# Side-chain replacements in a nanobody against ribonuclease P protein

The target is the protein component of ribonuclease P from Nevskia.

Target sequence: MHARAQLQRRVRIRQPAEFKQAFAKGFRITRTPLAAVCRPNNGTDHARLGLAIARKAAPRAVDRNRIKRQIRENFRHNQQRLPAVDLVFYGTPGLHGMNNEQLRATLAEIWLKVIDRCGGYTSYSSDSSAPTSAS

Starting nanobody, numbered sequentially along the chain: QVKLEESGGGLVQAGGSLRLSCAASGSTSGIFSMGWFRQAPGKEREFVADILLFDGSTYYADSVKGRFTIYRDNYKNTVYLQMNSLKPEDTAVYYCNADDVVSGKDYWGQGTQVTVSS

Folding the sequences together gives this model.
């Protein structure tokens, strides 16, 4: 089977214009040396992921691939609780020095920030019971 | 595919200045980062400076902070490296590098020689 275990195409940011719009209109979440830009209201019903891991952040290909894999896997495990945002991850020099445990912990913080800043109250609070909203 | 063309290298006395240029052509719409690495004889290639094209953020090696400035042309995929207060230790071949989010590849120029004489 060709490399399938890959993130689904519908949740990937693929077009240059989409990357540009995320950087131009999104807000930054920095946890140096990892960073993300988050553009809310992406016109879909789900979160989408883009990766812009430059050679300056991780000079060796093995490190870039490790970091990309960690971000993709962590995103996949969290995507259903994320709002409909475009998230583009990038890094600054020194990113290669983050081990996988540090990456996972940092990603967990980033997801919480995304949910806090961009979470719609409606699309994911669909529950069967009758939760009470104070508002 | 992307082609990078460097220019502006040469010979200069210590304390002098040079400006390098790197123009990207071809399928450039996915390029998000451009910058420079350098390689002195007998040494490994090292990072010098980079600019994130989407927002203009810049990053520098400690050895060049305060002396080198990277910036971009507002109208095209061209970046410049202004190198001031040059030292003999800055002597190297300078390579332009660009990273592309669409292909996942990076691209290198052919290099331009910078020689700083004492």
């Amino acid at each position: 089977m060709h490399a399938r275990a890959q993130l689904q195409r519908r949740v990937r940011i693929r077009q240059p214009a989409e990357f540009k719009q995320a950087f131009a209109k999104g807000f930054r979440i920095t946890r140096t040396p990892l960073a993300a830009v988050c553009r809310p209201n992406n016109g879909t019903d789900h979160a989408r992921l883009g990766l812009a891991i430059a050679r300056k952040a991780a000079p060796r290909a093995v490190d870039r691939n490790r970091i990309k894999r960690q971000i993709r896997e962590n995103f996949r495990h969290n995507q259903q609780r994320l709002p409909a945002v475009d998230l583009v991850f990038y890094g600054t020099p020194g990113l290669h020095g983050m081990n996988n445990e540090q990456l996972r912990a940092t990603l967990a913080e980033i997801w919480l920030k995304v949910i806090d800043r961009c979470g719609g109250y409606t699309s994911y609070s669909s529950d069967s019971s009758a939760p009470t909203s104070a508002s | 595919q992307v082609k990078l063309e460097e220019s502006g290298g040469g010979l200069v006395q210590a304390g002098g200045s040079l400006r390098l240029s790197c123009a990207a052509s071809g399928s450039t719409s996915g390029i998000f980062s451009m910058g420079w690495f350098r390689q002195a004889p007998g040494k490994e290639r090292e990072f010098v400076a980079d600019i994130l094209l989407f927002d203009g953020s810049t990053y520098y090696a400690d050895s060049v902070k305060g002396r080198f400035t990277i910036y971009r042309d507002n109208y095209k995929n061209t970046v410049y490296l202004q190198m001031n207060s040059l030292k003999p230790e800055d002597t190297a071949v300078y390579y332009c590098n660009a990273d592309d989010v669409v292909s996942g590849k990076d691209y290198w120029g052919q290099g331009t020689q910078v020689t700083v004489s004492s």

All structures and binding effects described here are predicted by computation, and none has been measured in the laboratory.

## Trial 1: S33Y

Ser33, in the nanobody's CDR1, forms a hydrogen bond with Lys56 in a target loop. Replacing it with tyrosine weakens predicted binding. The variant has no reliably modelled pose, so its contacts are unknown, but a large ring may not fit where serine does. The starting design remains the parent, the best design so far and the basis for the next trial.

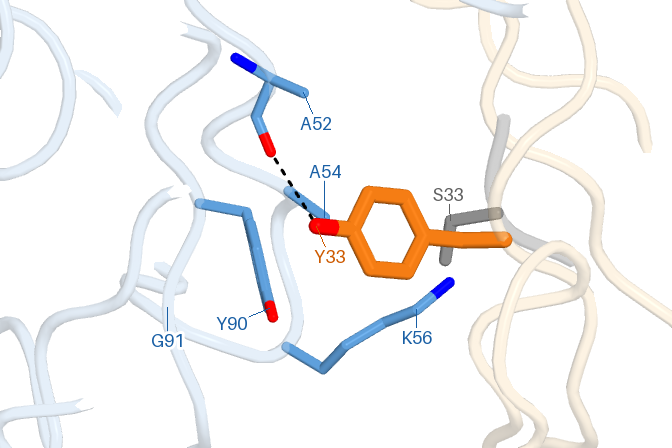
S33Y near target Ala52, Ala54, Lys56 and Tyr90, with the old side chain in gray, the new one in orange and target residues in blue. Throughout, dashed lines are the polar contacts of just the one model drawn; some don't hold up in repeat predictions, and the text doesn't count them.

## Trial 2: Y59W

Tyr59 in CDR2 rests against the target's loop residues Thr92 and Pro93. With tryptophan in its place, predicted binding is much stronger. Trp59 keeps these contacts and also reaches target Lys56. The broader indole ring probably covers more of this surface, where proline's ring and lysine's hydrocarbon stem both suit an aromatic partner. The variant becomes the parent.

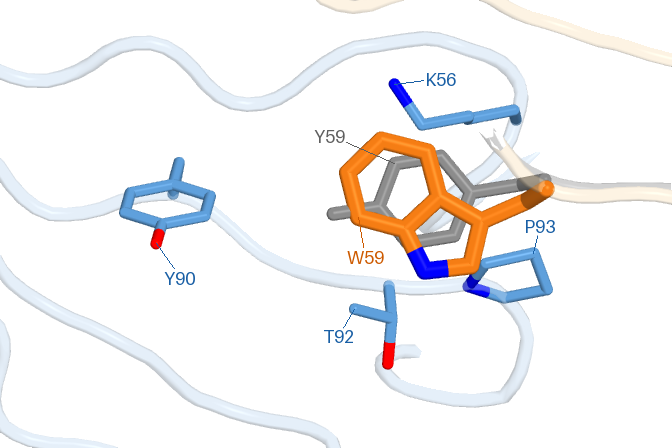
Y59W beside target Lys56, Tyr90, Thr92 and Pro93.

## Trial 3: F32I

Phe32 in CDR1 lies against Ala52 and Ala54 of the target. Isoleucine here gives much weaker predicted binding, and the complex cannot be modelled with confidence. Both side chains are hydrophobic, so shape may matter: a short, branched group is a poor copy of a flat ring. Phe32 stays.

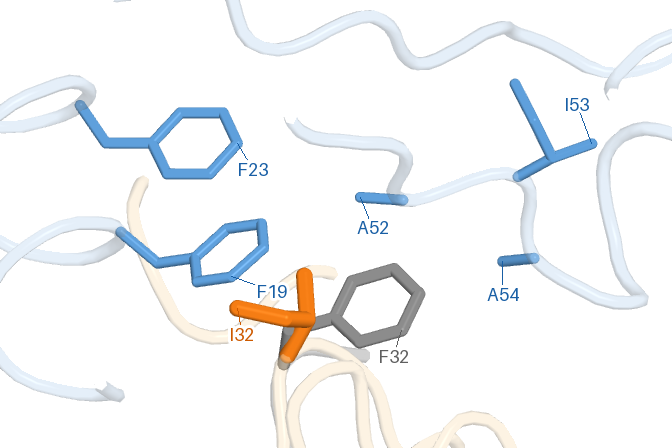
F32I with target Phe19, Phe23, Ala52, Ile53 and Ala54.

## Trial 4: D50E

Asp50 in CDR2 sits against target Lys56 and forms a salt bridge with it. Lengthening it to glutamate makes predicted binding much weaker.

Glu50 still touches the lysine, but hydrogen-bonds to its backbone and makes no salt bridge. Elsewhere in the nanobody, Ser33 loses its bond to Lys56, and Leu52 separates from target Phe23 and Tyr90. The extra methylene seems to misplace the charge and disturb the surrounding fit. The parent keeps Asp50.

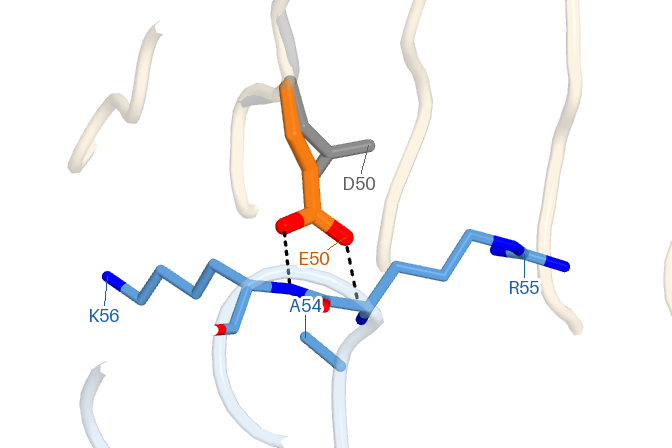
D50E near target Ala54, Arg55 and Lys56, with the old binder superimposed on the new pose.

## Trial 5: V102T

Val102 in CDR3 contacts Pro16 in a target helix. Threonine, similar in shape but with a hydroxyl in place of a methyl group, leaves predicted binding essentially unchanged. Thr102 only grazes the proline, which suggests that this contact contributes little. With no clear gain, the valine is retained.

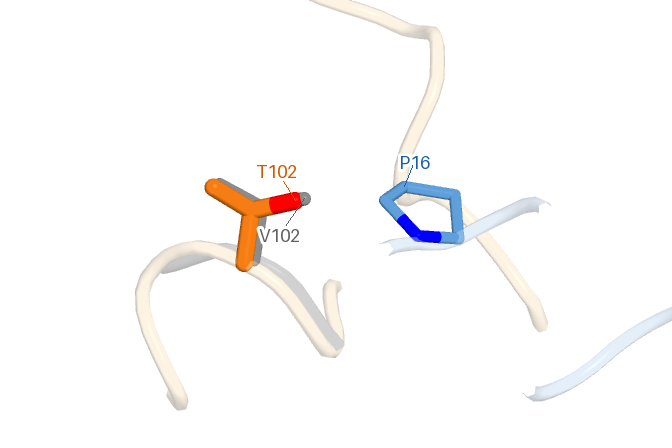
V102T next to target Pro16.

## Trial 6: L52F and D55R

Both replacements fall in CDR2, where Leu52 packs against target Phe23 and Tyr90, and Asp55 forms a salt bridge with Arg28 on a target strand. Together they weaken predicted binding considerably.

Phe52 touches the same aromatic residues as the leucine did. The new arginine lies against target Phe23 and hydrogen-bonds to the backbone of Phe23 and Gly26, but it also brings a positive charge close to Arg28. Trading attraction for repulsion is a plausible cause, although crowding by Phe52 cannot be excluded. Neither replacement is kept.

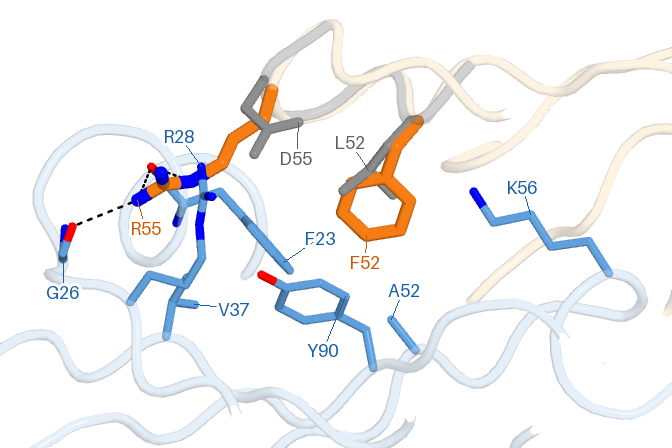
L52F and D55R among target Phe23, Gly26, Arg28 and Tyr90.

## Trial 7: N97R

Asn97 in CDR3 makes only marginal contact with Arg55 in a target loop. When it becomes arginine, predicted binding is weaker. The longer side chain packs against the target's arginine, placing like charges together, and their repulsion probably outweighs the added contact. The parent is unchanged.

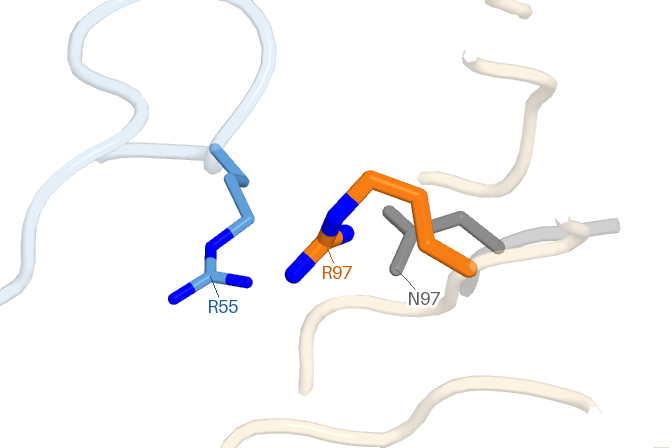
N97R beside target Arg55.

## Trial 8: V101T and G104A

In CDR3, Val101 sits against target Phe19 and Ala52, while Gly104 just brushes target Lys68. Predicted binding is far weaker with threonine and alanine at these positions, and no dependable pose emerges. Threonine may bring an unwelcome hydroxyl to a nonpolar patch, or alanine may prevent a loop conformation that glycine allows. The trial cannot separate these effects, and both replacements are dropped.

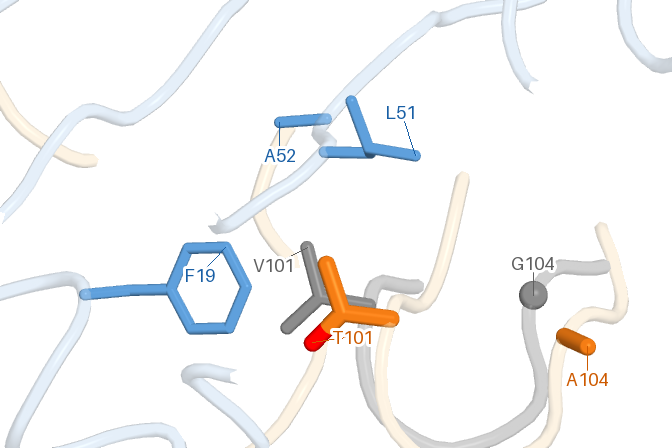
The V101T and G104A variant near target Phe19, Leu51 and Ala52.

## Trial 9: L52V

This trial changes only Leu52, the CDR2 residue touching target Phe23 and Tyr90. Valine brings a large drop in predicted binding. The pose is too uncertain to assign contacts, but the shorter side chain may fail to reach the target's rings. Leu52 remains.

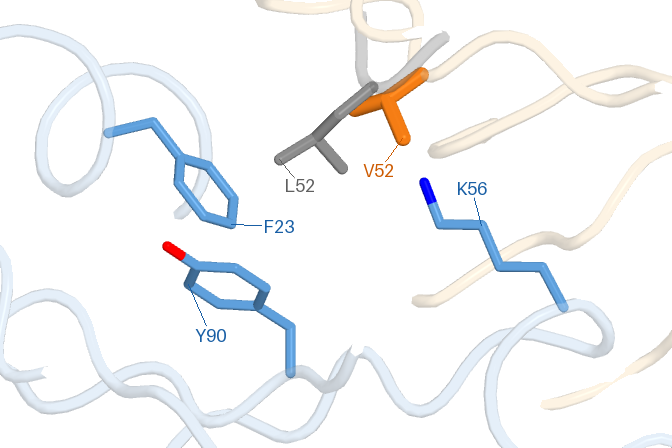
L52V with target Phe23, Lys56 and Tyr90.

## Trial 10: V101Y

Here tyrosine replaces Val101, the CDR3 residue lying on target Phe19 and Ala52. The variant is predicted to bind much more weakly and has no trustworthy pose. Tyrosine is both bulkier and more polar than valine. Together with trial 8, the result is consistent with a site that prefers a compact, nonpolar group, and Val101 stays.

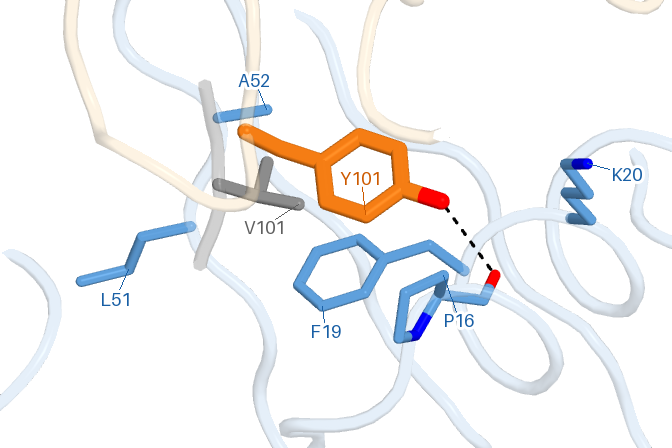
V101Y near target Pro16, Phe19, Lys20, Leu51 and Ala52.

## Trial 11: F32Y

This replacement adds a hydroxyl to Phe32, the CDR1 ring against target Ala52 and Ala54. Predicted binding becomes much weaker.

Tyr32 keeps the packing and even forms hydrogen bonds to the backbone of both alanines, so the contacts alone do not explain the loss. Stripping water from the hydroxyl, or making room for it, may cost more than these bonds return. Since isoleucine also weakens predicted binding, the site appears to favor a ring that is wholly nonpolar. Phe32 is retained.

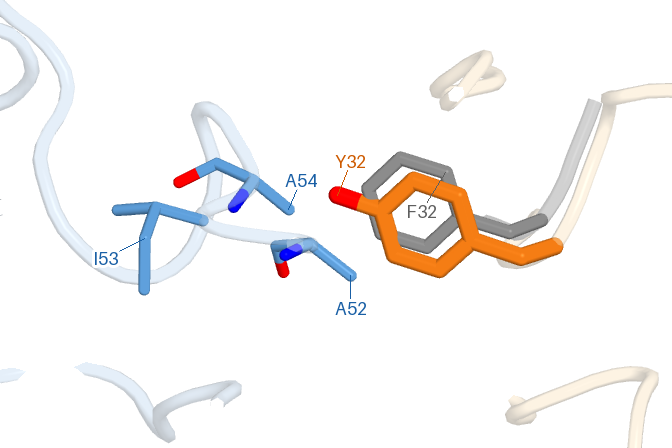
F32Y against target Ala52, Ile53 and Ala54.

## Trial 12: D99Y

Asp99 in CDR3 touches target Ala54 and Arg55 and hydrogen-bonds to the arginine's backbone. With tyrosine here, predicted binding is stronger.

Tyr99 gives up that bond and lies along target Ala52, Ile53 and Ala54, a nonpolar stretch that probably suits a ring better than a carboxylate. Other nanobody contacts shift too. Phe32 leaves Ala54 and gains target Phe23 and Tyr90, while framework residue Phe37 meets target Lys56. Ser33 loses its hydrogen bond to that lysine, and Trp59 no longer touches it. The gain may therefore reflect repacking across the interface as well as the new ring itself. This variant is the new parent.

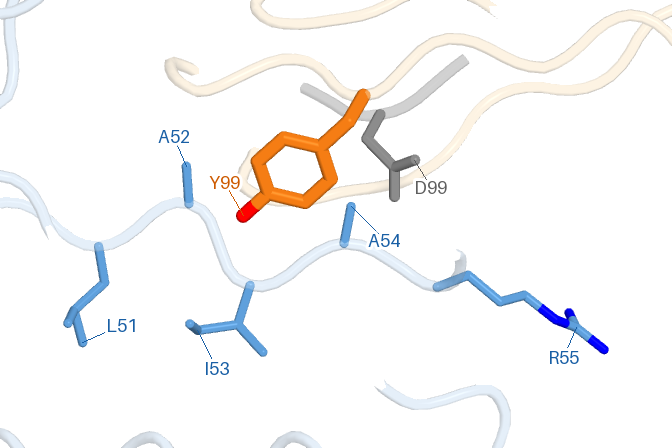
D99Y along target Leu51, Ala52, Ile53, Ala54 and Arg55.

## Trial 13: D55G

In the parent, Asp55 of CDR2 touches target Phe23 and Arg28 and forms a salt bridge with the arginine. Removing its side chain sharply weakens predicted binding.

Gly55 makes only slight contact with Phe23. The nanobody's Ser57 picks up a hydrogen bond to Arg28, but this neutral partner apparently cannot make up for the lost charge pair. Glycine may also loosen the loop. As in trial 6, losing the salt bridge accompanies a large predicted loss, and Asp55 is kept.

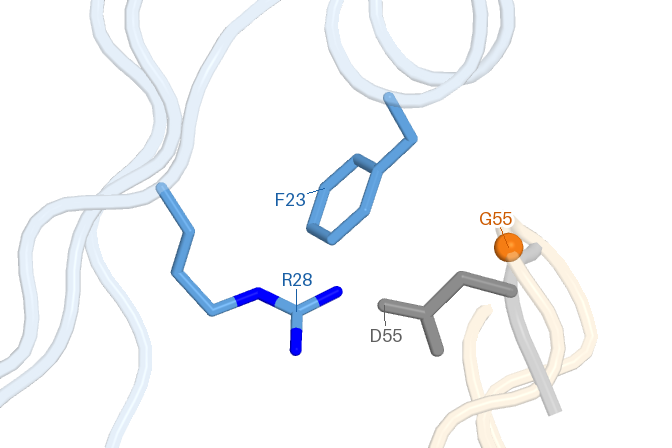
D55G near target Phe23 and Arg28.

## Trial 14: Y99E

Tyr99 in CDR3 covers target Ala52, Ile53 and Ala54. Glutamate restores a negative charge at this position, and predicted binding is much weaker.

Glu99 only skims target Ile53, Ala54, Arg55 and Arg64, with no salt bridge to either arginine. Much of the repacking from trial 12 reverses: Phe32 leaves target Phe23 and Tyr90 for Ala54, and Phe37 loses target Lys56. Renewed contacts of Trp59 with Lys56 and of Val101 with target Ala52 do not compensate. Tyrosine outperforms both acids here, which suggests that covering the nonpolar loop matters more than offering a charge. Tyr99 stays.

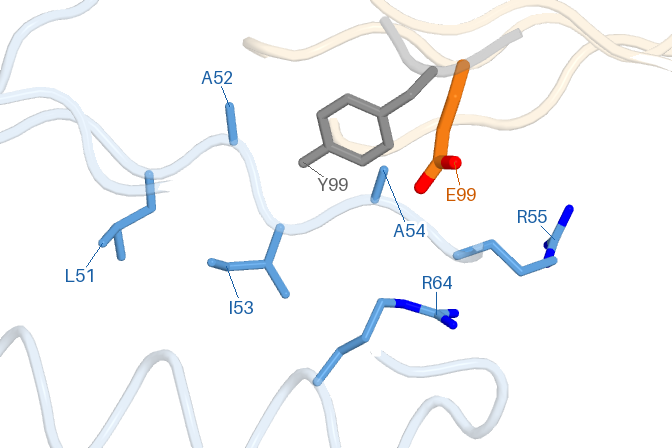
Y99E with target Ala52, Ile53, Ala54, Arg55 and Arg64.

## Trial 15: S29D and F54Y

Ser29 in CDR1 uses its backbone to hydrogen-bond with target Lys20. Phe54 in CDR2 lies against the target's helical residues Phe19, Lys20 and Phe23. Replacing them with aspartate and tyrosine, respectively, strengthens predicted binding.

Asp29 preserves the backbone bond, adds a salt bridge to Lys20 and packs against target Pro16. Tyr54 touches the same residues as the phenylalanine did. The salt bridge is an appealing explanation, but neither replacement is tested alone, so the gain belongs to the pair. Both are carried forward.

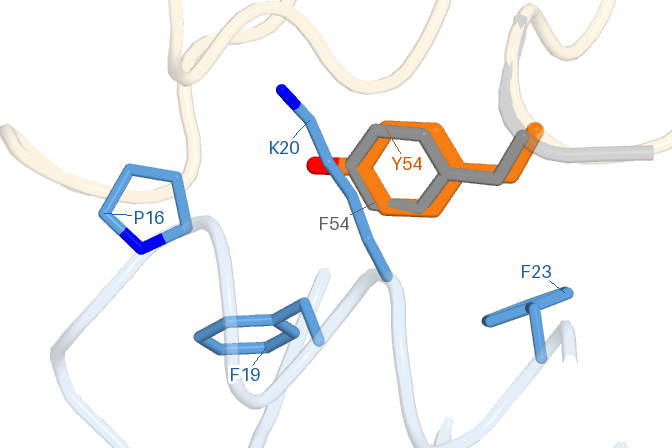
F54Y beside target Pro16, Phe19, Lys20 and Phe23.

## The resulting design

The best design carries S29D, F54Y, Y59W and D99Y. Its interface is modelled with confidence, and its predicted binding is much stronger than that of the starting nanobody.

Final sequence: QVKLEESGGGLVQAGGSLRLSCAASGSTDGIFSMGWFRQAPGKEREFVADILLYDGSTWYADSVKGRFTIYRDNYKNTVYLQMNSLKPEDTAVYYCNAYDVVSGKDYWGQGTQVTVSS

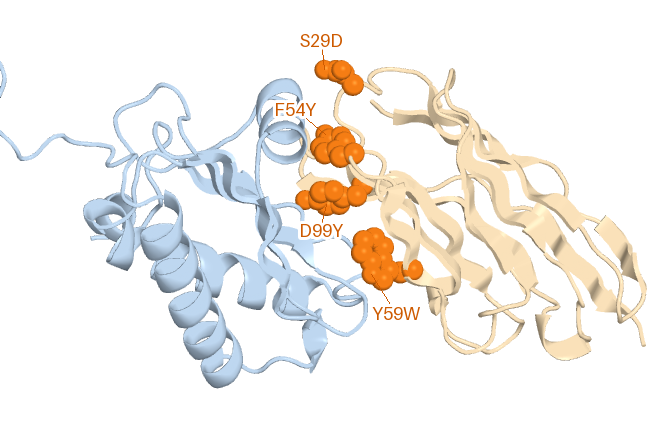
The whole final complex, with the target in pale blue, the nanobody in pale orange and the side chains that differ from the start as orange spheres.

## What this target wants from a binder

The predictions favor well-fitted aromatic and nonpolar side chains over the target's hydrophobic patches. Nanobody position 59 prefers tryptophan against target Lys56, Thr92 and Pro93, and position 99 prefers tyrosine along target Ala52 to Ala54. Phe32 and Leu52 share target Phe23 and Tyr90, while Val101 and a ring at position 54 cover target Phe19. Position 102 tolerates either valine or threonine.

They also favor acids placed precisely against the target's basic residues: Asp50 with Lys56, Asp55 with Arg28 and, in combination with Tyr54, Asp29 with Lys20. In the final model, the nanobody's Phe37, Asp106 and Trp108 contact target Arg55, and Phe47 touches target Lys56 and Pro93, though no trial varies these positions.

The predictions argue against positive charge beside target Arg55 and probably Arg28, against an acid at nanobody position 99, and against tyrosine at positions 33 and 101. Even conservative replacements are best avoided where the fit appears exact: lengthening Asp50, shortening Leu52 and adding a hydroxyl to Phe32 each make predicted binding much weaker.